Target, GTP pyrophosphokinase from Actinomycetes: MCSFISDAYHVLDMLTTQPDVTVRTIKDYIAHPKPNGYRSLHAIVEIPVFLSDAARTVPVELQIRTVAMDFWASVEHKIYYKYDKDVPAELMDELSAAARVAHELDARMAELHRTVHG

Starting nanobody, numbered sequentially along the chain: QVQLQESGGGLVQPGGSLRLSCAASGSVSTALIMGWYRQTPGNQRELVATIRISGRTNYADSLKGRFTISRENAENTVYLQMNSLKPEDTAIYYCKYSLNYTGNDADAYWGQGTQVTVSS

Here is the predicted structure of the unmutated complex.
Amino acid sequence: MCSFISDAYHVLDMLTTQPDVTVRTIKDYIAHPKPNGYRSLHAIVEIPVFLSDAARTVPVELQIRTVAMDFWASVEHKIYYKYDKDVPAELMDELSAAARVAHELDARMAELHRTVHG
Amino acid sequence: QVQLQESGGGLVQPGGSLRLSCAASGSVSTALIMGWYRQTPGNQRELVATIRISGRTNYADSLKGRFTISRENAENTVYLQMNSLKPEDTAIYYCKYSLNYTGNDADAYWGQGTQVTVSS
């Protein structure tokens, strides 16, 4: 989990410059949130694993989020679990509204970060 | 499957400005690195600028701060602002979209190129 939106991109950049990491896909849900308001930075990478008889590659999904994004995602997951994925429309609307608030928090924190460090 | 299309090229007088853009189409992964290269006849493509997903940039030394690369992740688009253009900037400009750290054409996509001509 990251404090700032820019940290999420820096972490991904740092991890993917490793010589043994191969990127297959990057999905930028921070820039392009899912319809329900989910934001995160996803990447599918391949990493070598050395077995007794041969080297193999293993796919790993990276999910990089700010604290606010992760909080929203964990709450949304718990609500979906409680209602067996049949979430009332009113709760879905409240979740979407909460996602907008979480993003506004991240946007304000990013602006403060630029002013202080920039 | 991924197609890159440059735009913004054309004819401009010395001292003028142009802004190039390159948009990716198709079912598109976000690029780890985007960049601009240019080529004159009889020469190999040369680096102009790159920008990483983190926003970190790298420029060819000869540009001396005349060009600015930027990217818009929401649009999966890279831009090159070219100011104080000189006749030696005349070239075909190509965008490059790469999923991995440097050097492997199998993980990279190139645009078709856009002509920039700086002439009186």

All structures and effects described here were computed, and none was measured.

## Step 1: V28L and R56I

The binder mutations V28L in CDR1 and R56I in CDR2 were together predicted to boost binding. R56 had made no lasting contact, whereas I56 packed against H10 on the target's helix. V28 had grazed target K27, and L28 had no stable partner.

Elsewhere, binder T30, S54 and L99 gained packing against target D28, Y9 and I26 respectively, while binder A74 lost its backbone hydrogen bond to target H32. A compact nonpolar side chain may have suited the H10 ring better than arginine, although neither mutation was tested alone. Both entered the baseline.

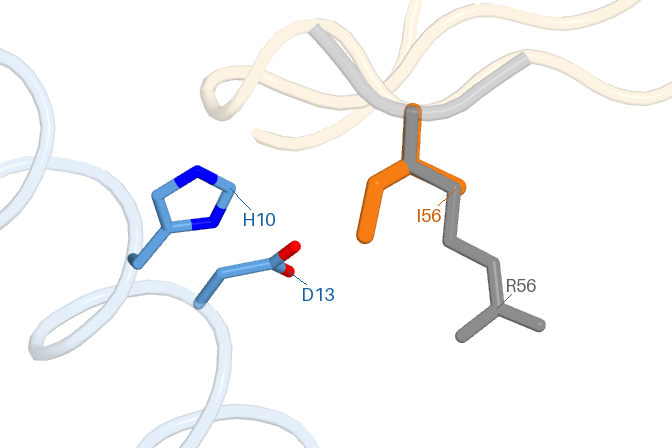
R56I beside target H10 and D13, with the old side chain in gray, the new one in orange and target residues in blue. Here and below, any dashes link polar atoms that lie close in one sampled model; only those that persist from model to model count as bonds in the text.

## Step 2: L32K and Y101F

With L32K in CDR1 and Y101F in CDR3, predicted binding was greatly reduced. L32 had rested against target T16 and I26, while Y101 had hydrogen-bonded to target D13 and lain against T16 and T17.

The binder adopted a different pose, with K32 against target T17 and F101 along H10, D13, M14 and T17, its backbone bonded to H10. Putting a charge on a largely nonpolar patch and removing the tyrosine hydroxyl could each have unsettled the original arrangement. Neither mutation was kept.

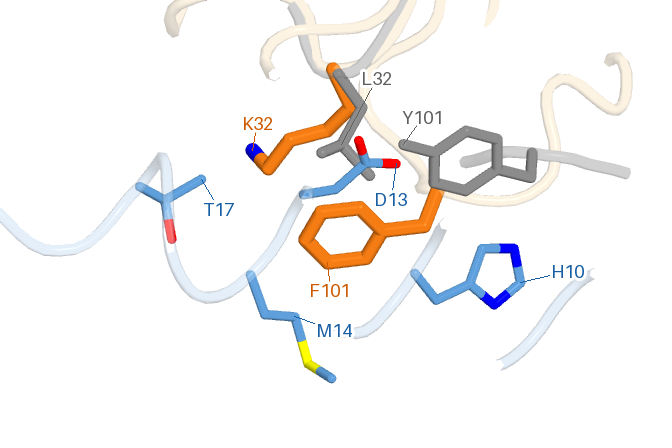
Y101F and L32K near target H10, D13, M14 and T17, with the old binder laid onto the new pose.

## Step 3: L32P and N100S

The variant carrying L32P and the CDR3 mutation N100S was expected to be a much weaker binder than the baseline. N100 had packed against T22 and V23 on the target's strand and hydrogen-bonded to the V23 backbone. Serine, probably too short to reach, held none of these contacts.

P32 still met target I26 but exchanged T16 for V23, and binder L99 lost its packing against I26. Proline may also have constrained CDR1 unfavorably. The baseline stood.

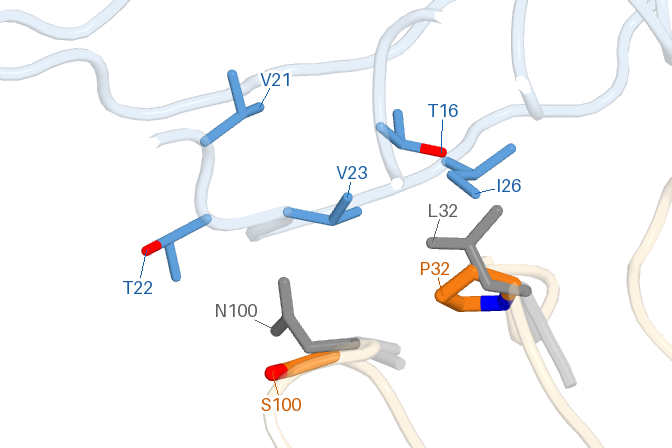
L32P and N100S with target T16, T22, V23 and I26.

## Step 4: A31L and I56R

Combining A31L in CDR1 with the reversion I56R was predicted to be deleterious. Neither alanine nor leucine at position 31 engaged the target steadily. The restored arginine gave up the packing against target H10 and only brushed D13.

CDR1 also loosened, as S29 lost its packing against target T25 and I26 and T30 lost its backbone hydrogen bond with I26. This was consistent with a benefit from I56, but A31L could have contributed to the loss. Both mutations were dropped.

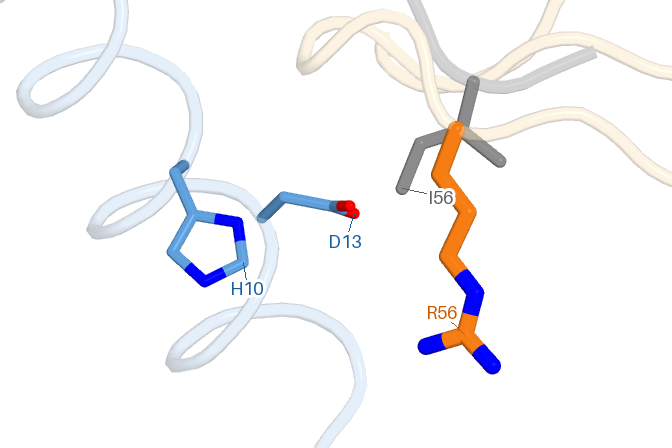
I56R next to target H10 and D13.

## Step 5: T30V and R52K

Predicted binding was essentially unchanged by T30V in CDR1 and R52K in CDR2. V30 lost contact with target D28 but preserved both the packing and the backbone-to-backbone hydrogen bond with I26, a bond that needs no side-chain hydroxyl.

K52 stayed against target D13 without the salt bridge arginine had made, and the bridge from binder D107 to target R24 also disappeared. These charge pairs may have contributed little, as is common when water competes for them. The baseline retained T30 and R52.

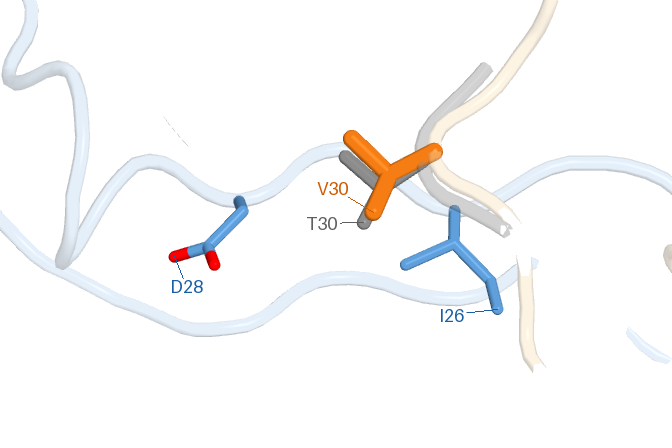
T30V alongside target I26 and D28.

## Step 6: L99I and N100L

The adjacent CDR3 mutations L99I and N100L were predicted to diminish binding sharply. L99 had packed against target V23 and I26, but I99 only skimmed R24. L100 made just glancing contacts with target T22, V23 and R24, and the hydrogen bond to the V23 backbone was gone.

Leucine is close to asparagine in size but lacks its hydrogen-bonding amide, and isoleucine branches nearer the backbone than leucine. Either difference could have spoiled the fit along the strand. The pair was discarded.

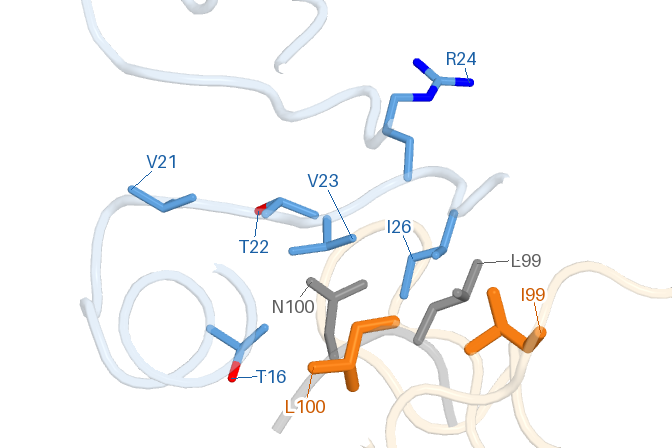
N100L and L99I with target T22, V23, R24 and I26.

## Step 7: T30Y and L32N

With T30Y and L32N in CDR1, the nanobody was predicted to bind worse. Y30 kept the backbone bond with target I26, but its packing shifted from I26 and D28 to K27 and D28. N32 remained against target I26 and formed a hydrogen bond to T16.

That new bond apparently did not make up for reduced nonpolar coverage around I26, which binder S29 also stopped packing against. The baseline was retained.

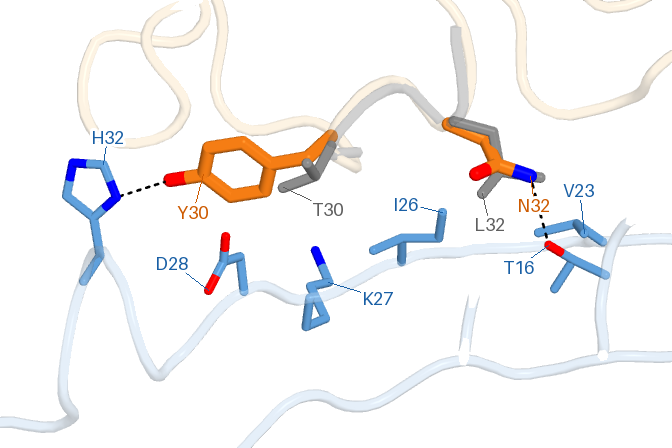
T30Y and L32N among target T16, I26, K27 and D28.

## Step 8: I53V and L99I

I53V in CDR2, paired with L99I, was predicted to be strongly deleterious. The shorter V53 still met target Y9 but traded I26 for L12. I99 only grazed target V23 and R24.

Both positions thus let go of target I26, a plausible reason why such conservative substitutions cost so much. L99I had now appeared in two poor variants, though never alone. Neither mutation was carried forward.

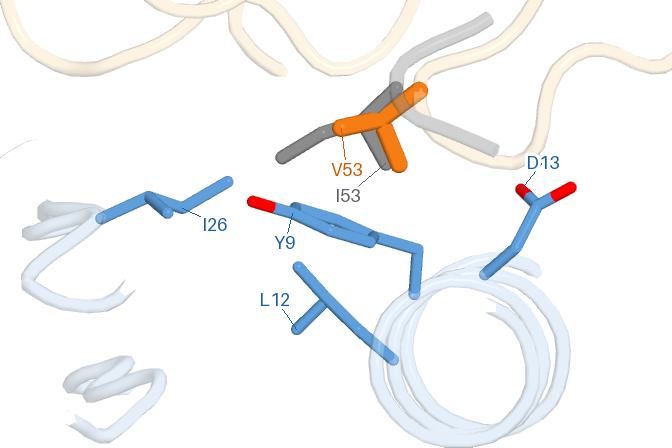
I53V near target Y9, L12, D13 and I26.

## Step 9: S54Y and L99F

Predicted binding was severely reduced by S54Y in CDR2 together with L99F. In the baseline, the small S54 sat against target Y9, H10 and D13 and hydrogen-bonded to D13, while L99 covered target V23 and I26.

The variant could not be placed reliably on the target, so its contacts were unknown. Crowding by either aromatic ring was a possible cause. The baseline stayed as it was.

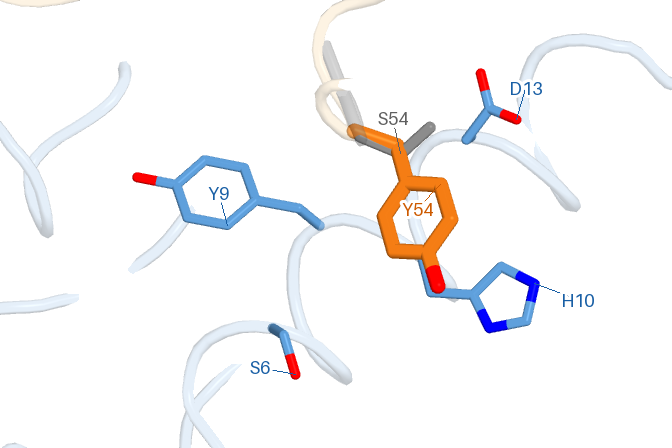
S54Y with target S6, Y9, H10 and D13.

## Step 10: L32F and L99G

The L32F and L99G variant was expected to be a far weaker binder. It replaced two leucines that had both contacted target I26, and it yielded no trustworthy pose.

Glycine offers no side chain for packing and makes a loop more flexible, while phenylalanine needs more room than leucine. Either might have mattered, but there were no reliable new contacts to distinguish them. Both leucines stayed in the baseline.

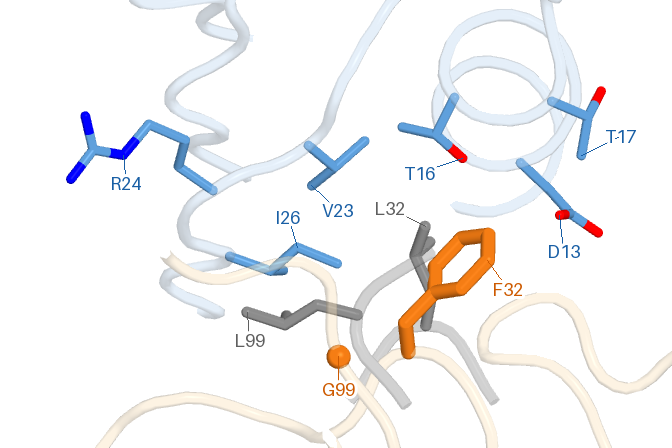
L32F and L99G with target T16, V23 and I26.

## Step 11: I53Y and S54F

Introducing I53Y and S54F into CDR2 was predicted to diminish binding greatly. I53 had spanned target Y9 and I26, and S54 had supplied a hydrogen bond to target D13.

No dependable binding geometry emerged. As in step 9, a large ring had replaced S54, suggesting limited room against the helix, although the accompanying mutation could have been responsible in each case. The pair was set aside.

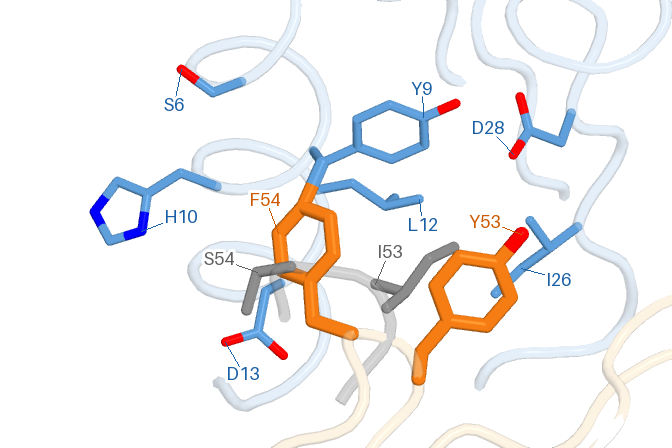
S54F and I53Y with target Y9, H10, D13 and I26.

## Step 12: S29P and L99H

With S29P in CDR1 and L99H in CDR3, the design was predicted to bind much worse. S29 had packed against target T25 and I26 and hydrogen-bonded to the I26 backbone. Proline, which has neither a hydroxyl nor a backbone NH, made no lasting contact, and neighboring T30 lost its own bond to I26.

The more polar H99 made only slight contact with target V23. Both loops appeared to have lost their grip on the strand, and the baseline was kept.

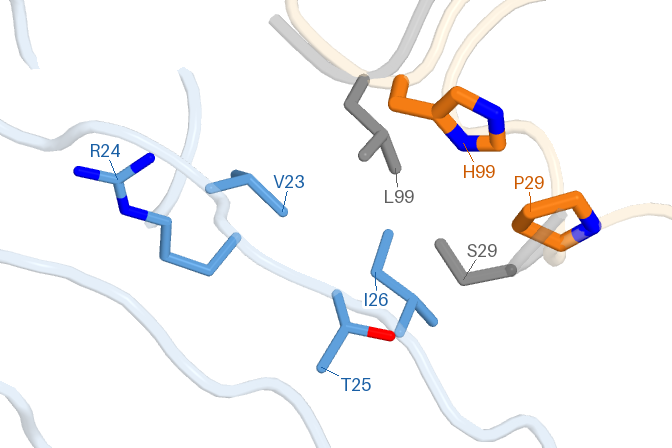
L99H and S29P beside target V23, R24, T25 and I26.

## Step 13: L99Q and Y101W

The CDR3 pair L99Q and Y101W was predicted to be highly deleterious. Q99 merely brushed target V23 and I26, probably a poor match for those nonpolar side chains. W101 kept contact with target T17 but lost the packing against T16 and the hydrogen bond to D13.

Binder S29 and T30 also lost packing on the strand, suggesting that CDR3 influenced how CDR1 was seated. Neither mutation was adopted.

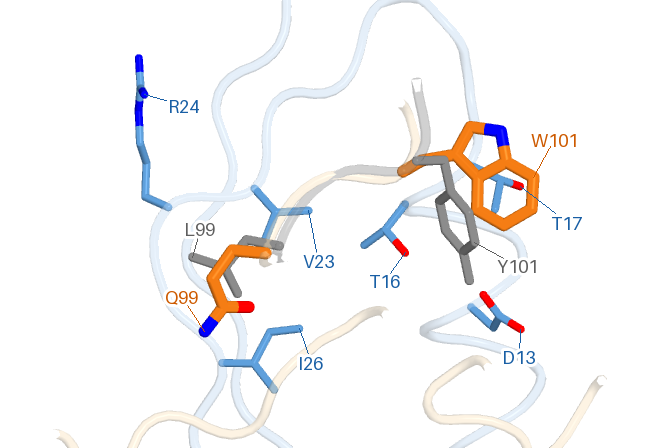
Y101W and L99Q with target D13, T16, T17, V23 and I26.

## Step 14: S29L and N100M

After S29L and N100M, predicted binding was greatly reduced. Each replaced a small polar residue that had hydrogen-bonded to the target's backbone, at I26 and V23 respectively. L29 made no stable contact, and M100 only skimmed target T22, V23 and R24.

Binder L28, N73 and A74 gained contacts with H32 in a target loop, but these apparently could not replace the bonds along the strand. The baseline did not change.

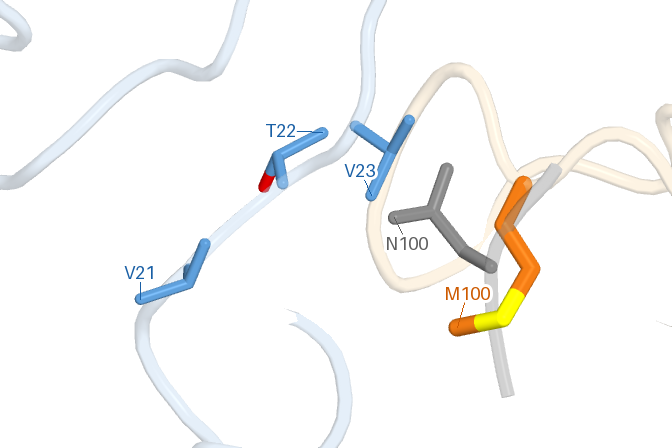
N100M next to target V21, T22 and V23.

## Step 15: S29I and I53L

S29I with I53L was expected to give a weaker binder. Like proline and leucine before it, I29 failed to hold the strand, probably for lack of the serine hydroxyl, and binder T30 lost its backbone bond with target I26. L53 retained target Y9 but no longer reached I26.

Backbone bonds from binder N73 and A74 to target H32 again appeared without offsetting the losses. The mutations were not kept.

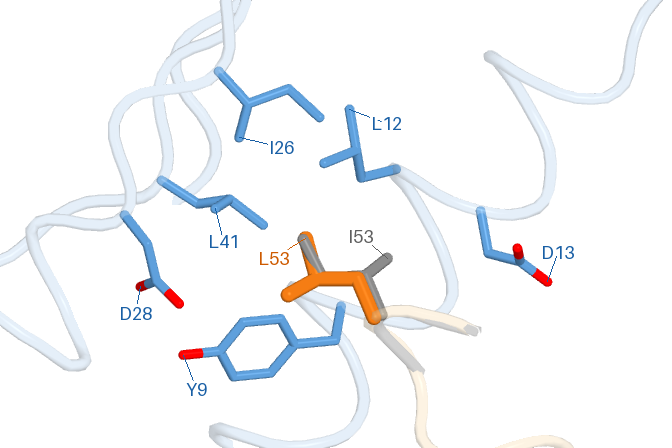
I53L among target Y9, L12, D13 and I26.

## Step 16: A31F and A108T

A31F in CDR1 and A108T in CDR3 were together predicted to be beneficial. Neither alanine had made steady contact with the target. F31 only grazed target I26, and T108 found no stable partner, while binder S29, T30 and S54 lost packing against target I26, D28 and Y9 respectively.

The contacts did not explain the gain. An effect on loop shape was possible, but could not be assigned to either mutation. Both joined the baseline.

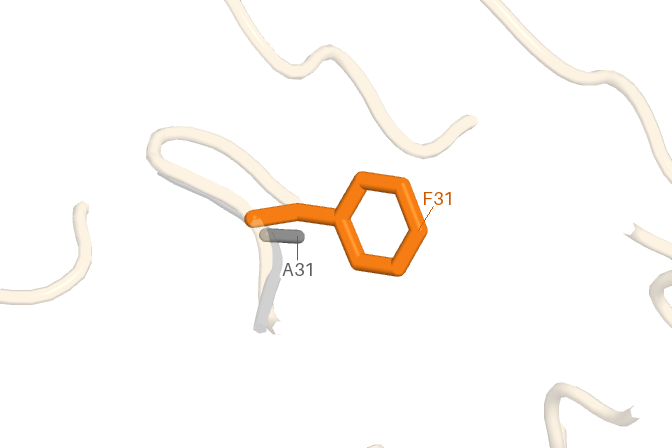
A31F, with no target residue close enough to be drawn.

## The final design

The best design carried V28L, A31F, R56I and A108T. It was predicted to bind far better than the starting nanobody, with moderate confidence in the modelled interface.

Final sequence: QVQLQESGGGLVQPGGSLRLSCAASGSLSTFLIMGWYRQTPGNQRELVATIRISGITNYADSLKGRFTISRENAENTVYLQMNSLKPEDTAIYYCKYSLNYTGNDADTYWGQGTQVTVSS

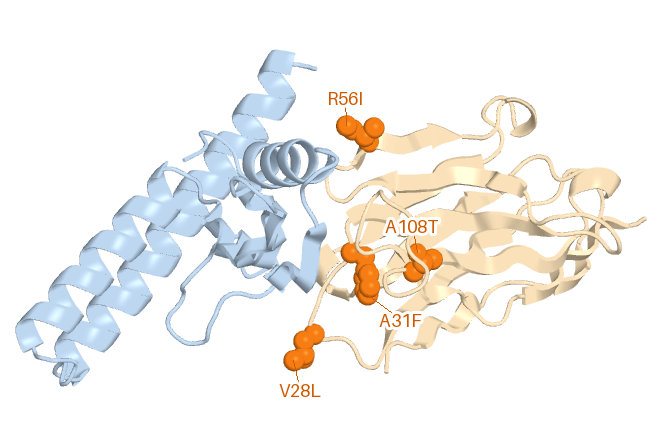
The whole final complex, with the target in pale blue, the binder in pale orange and side chains that differ from the start as orange spheres.

## What the target wants from a binder

The predictions favored hydrogen bonds along the target's strand, made by binder S29 and the backbone at position 30 to I26, and by N100 to V23. Serine at 29 and asparagine at 100 were preferred over every alternative tried, while position 30 accepted threonine or valine.

They also favored closely fitting aliphatic side chains: binder L32 against target T16 and I26, I53 against Y9, and L99 against V23 and I26. On the helix, the small S54 and aromatic Y101 of the binder each offered a hydroxyl suited to target D13. Binder R52 formed a salt bridge there, although a variant with lysine was predicted to be neutral.

The predicted gains came from positions outside this core. Even I56, which initially packed against target H10, was not among the final design's steady contacts. Because mutations came in pairs, all single-residue preferences remained inferences.

The predictions argued against nonpolar replacements at binder positions 29 and 100, shortening N100, aromatic rings at 53 and 54, removing the Y101 hydroxyl, and changing the shape or polarity of L32 or L99. They favored preserving the strand hydrogen bonds and the packing around target I26 while varying the surrounding positions.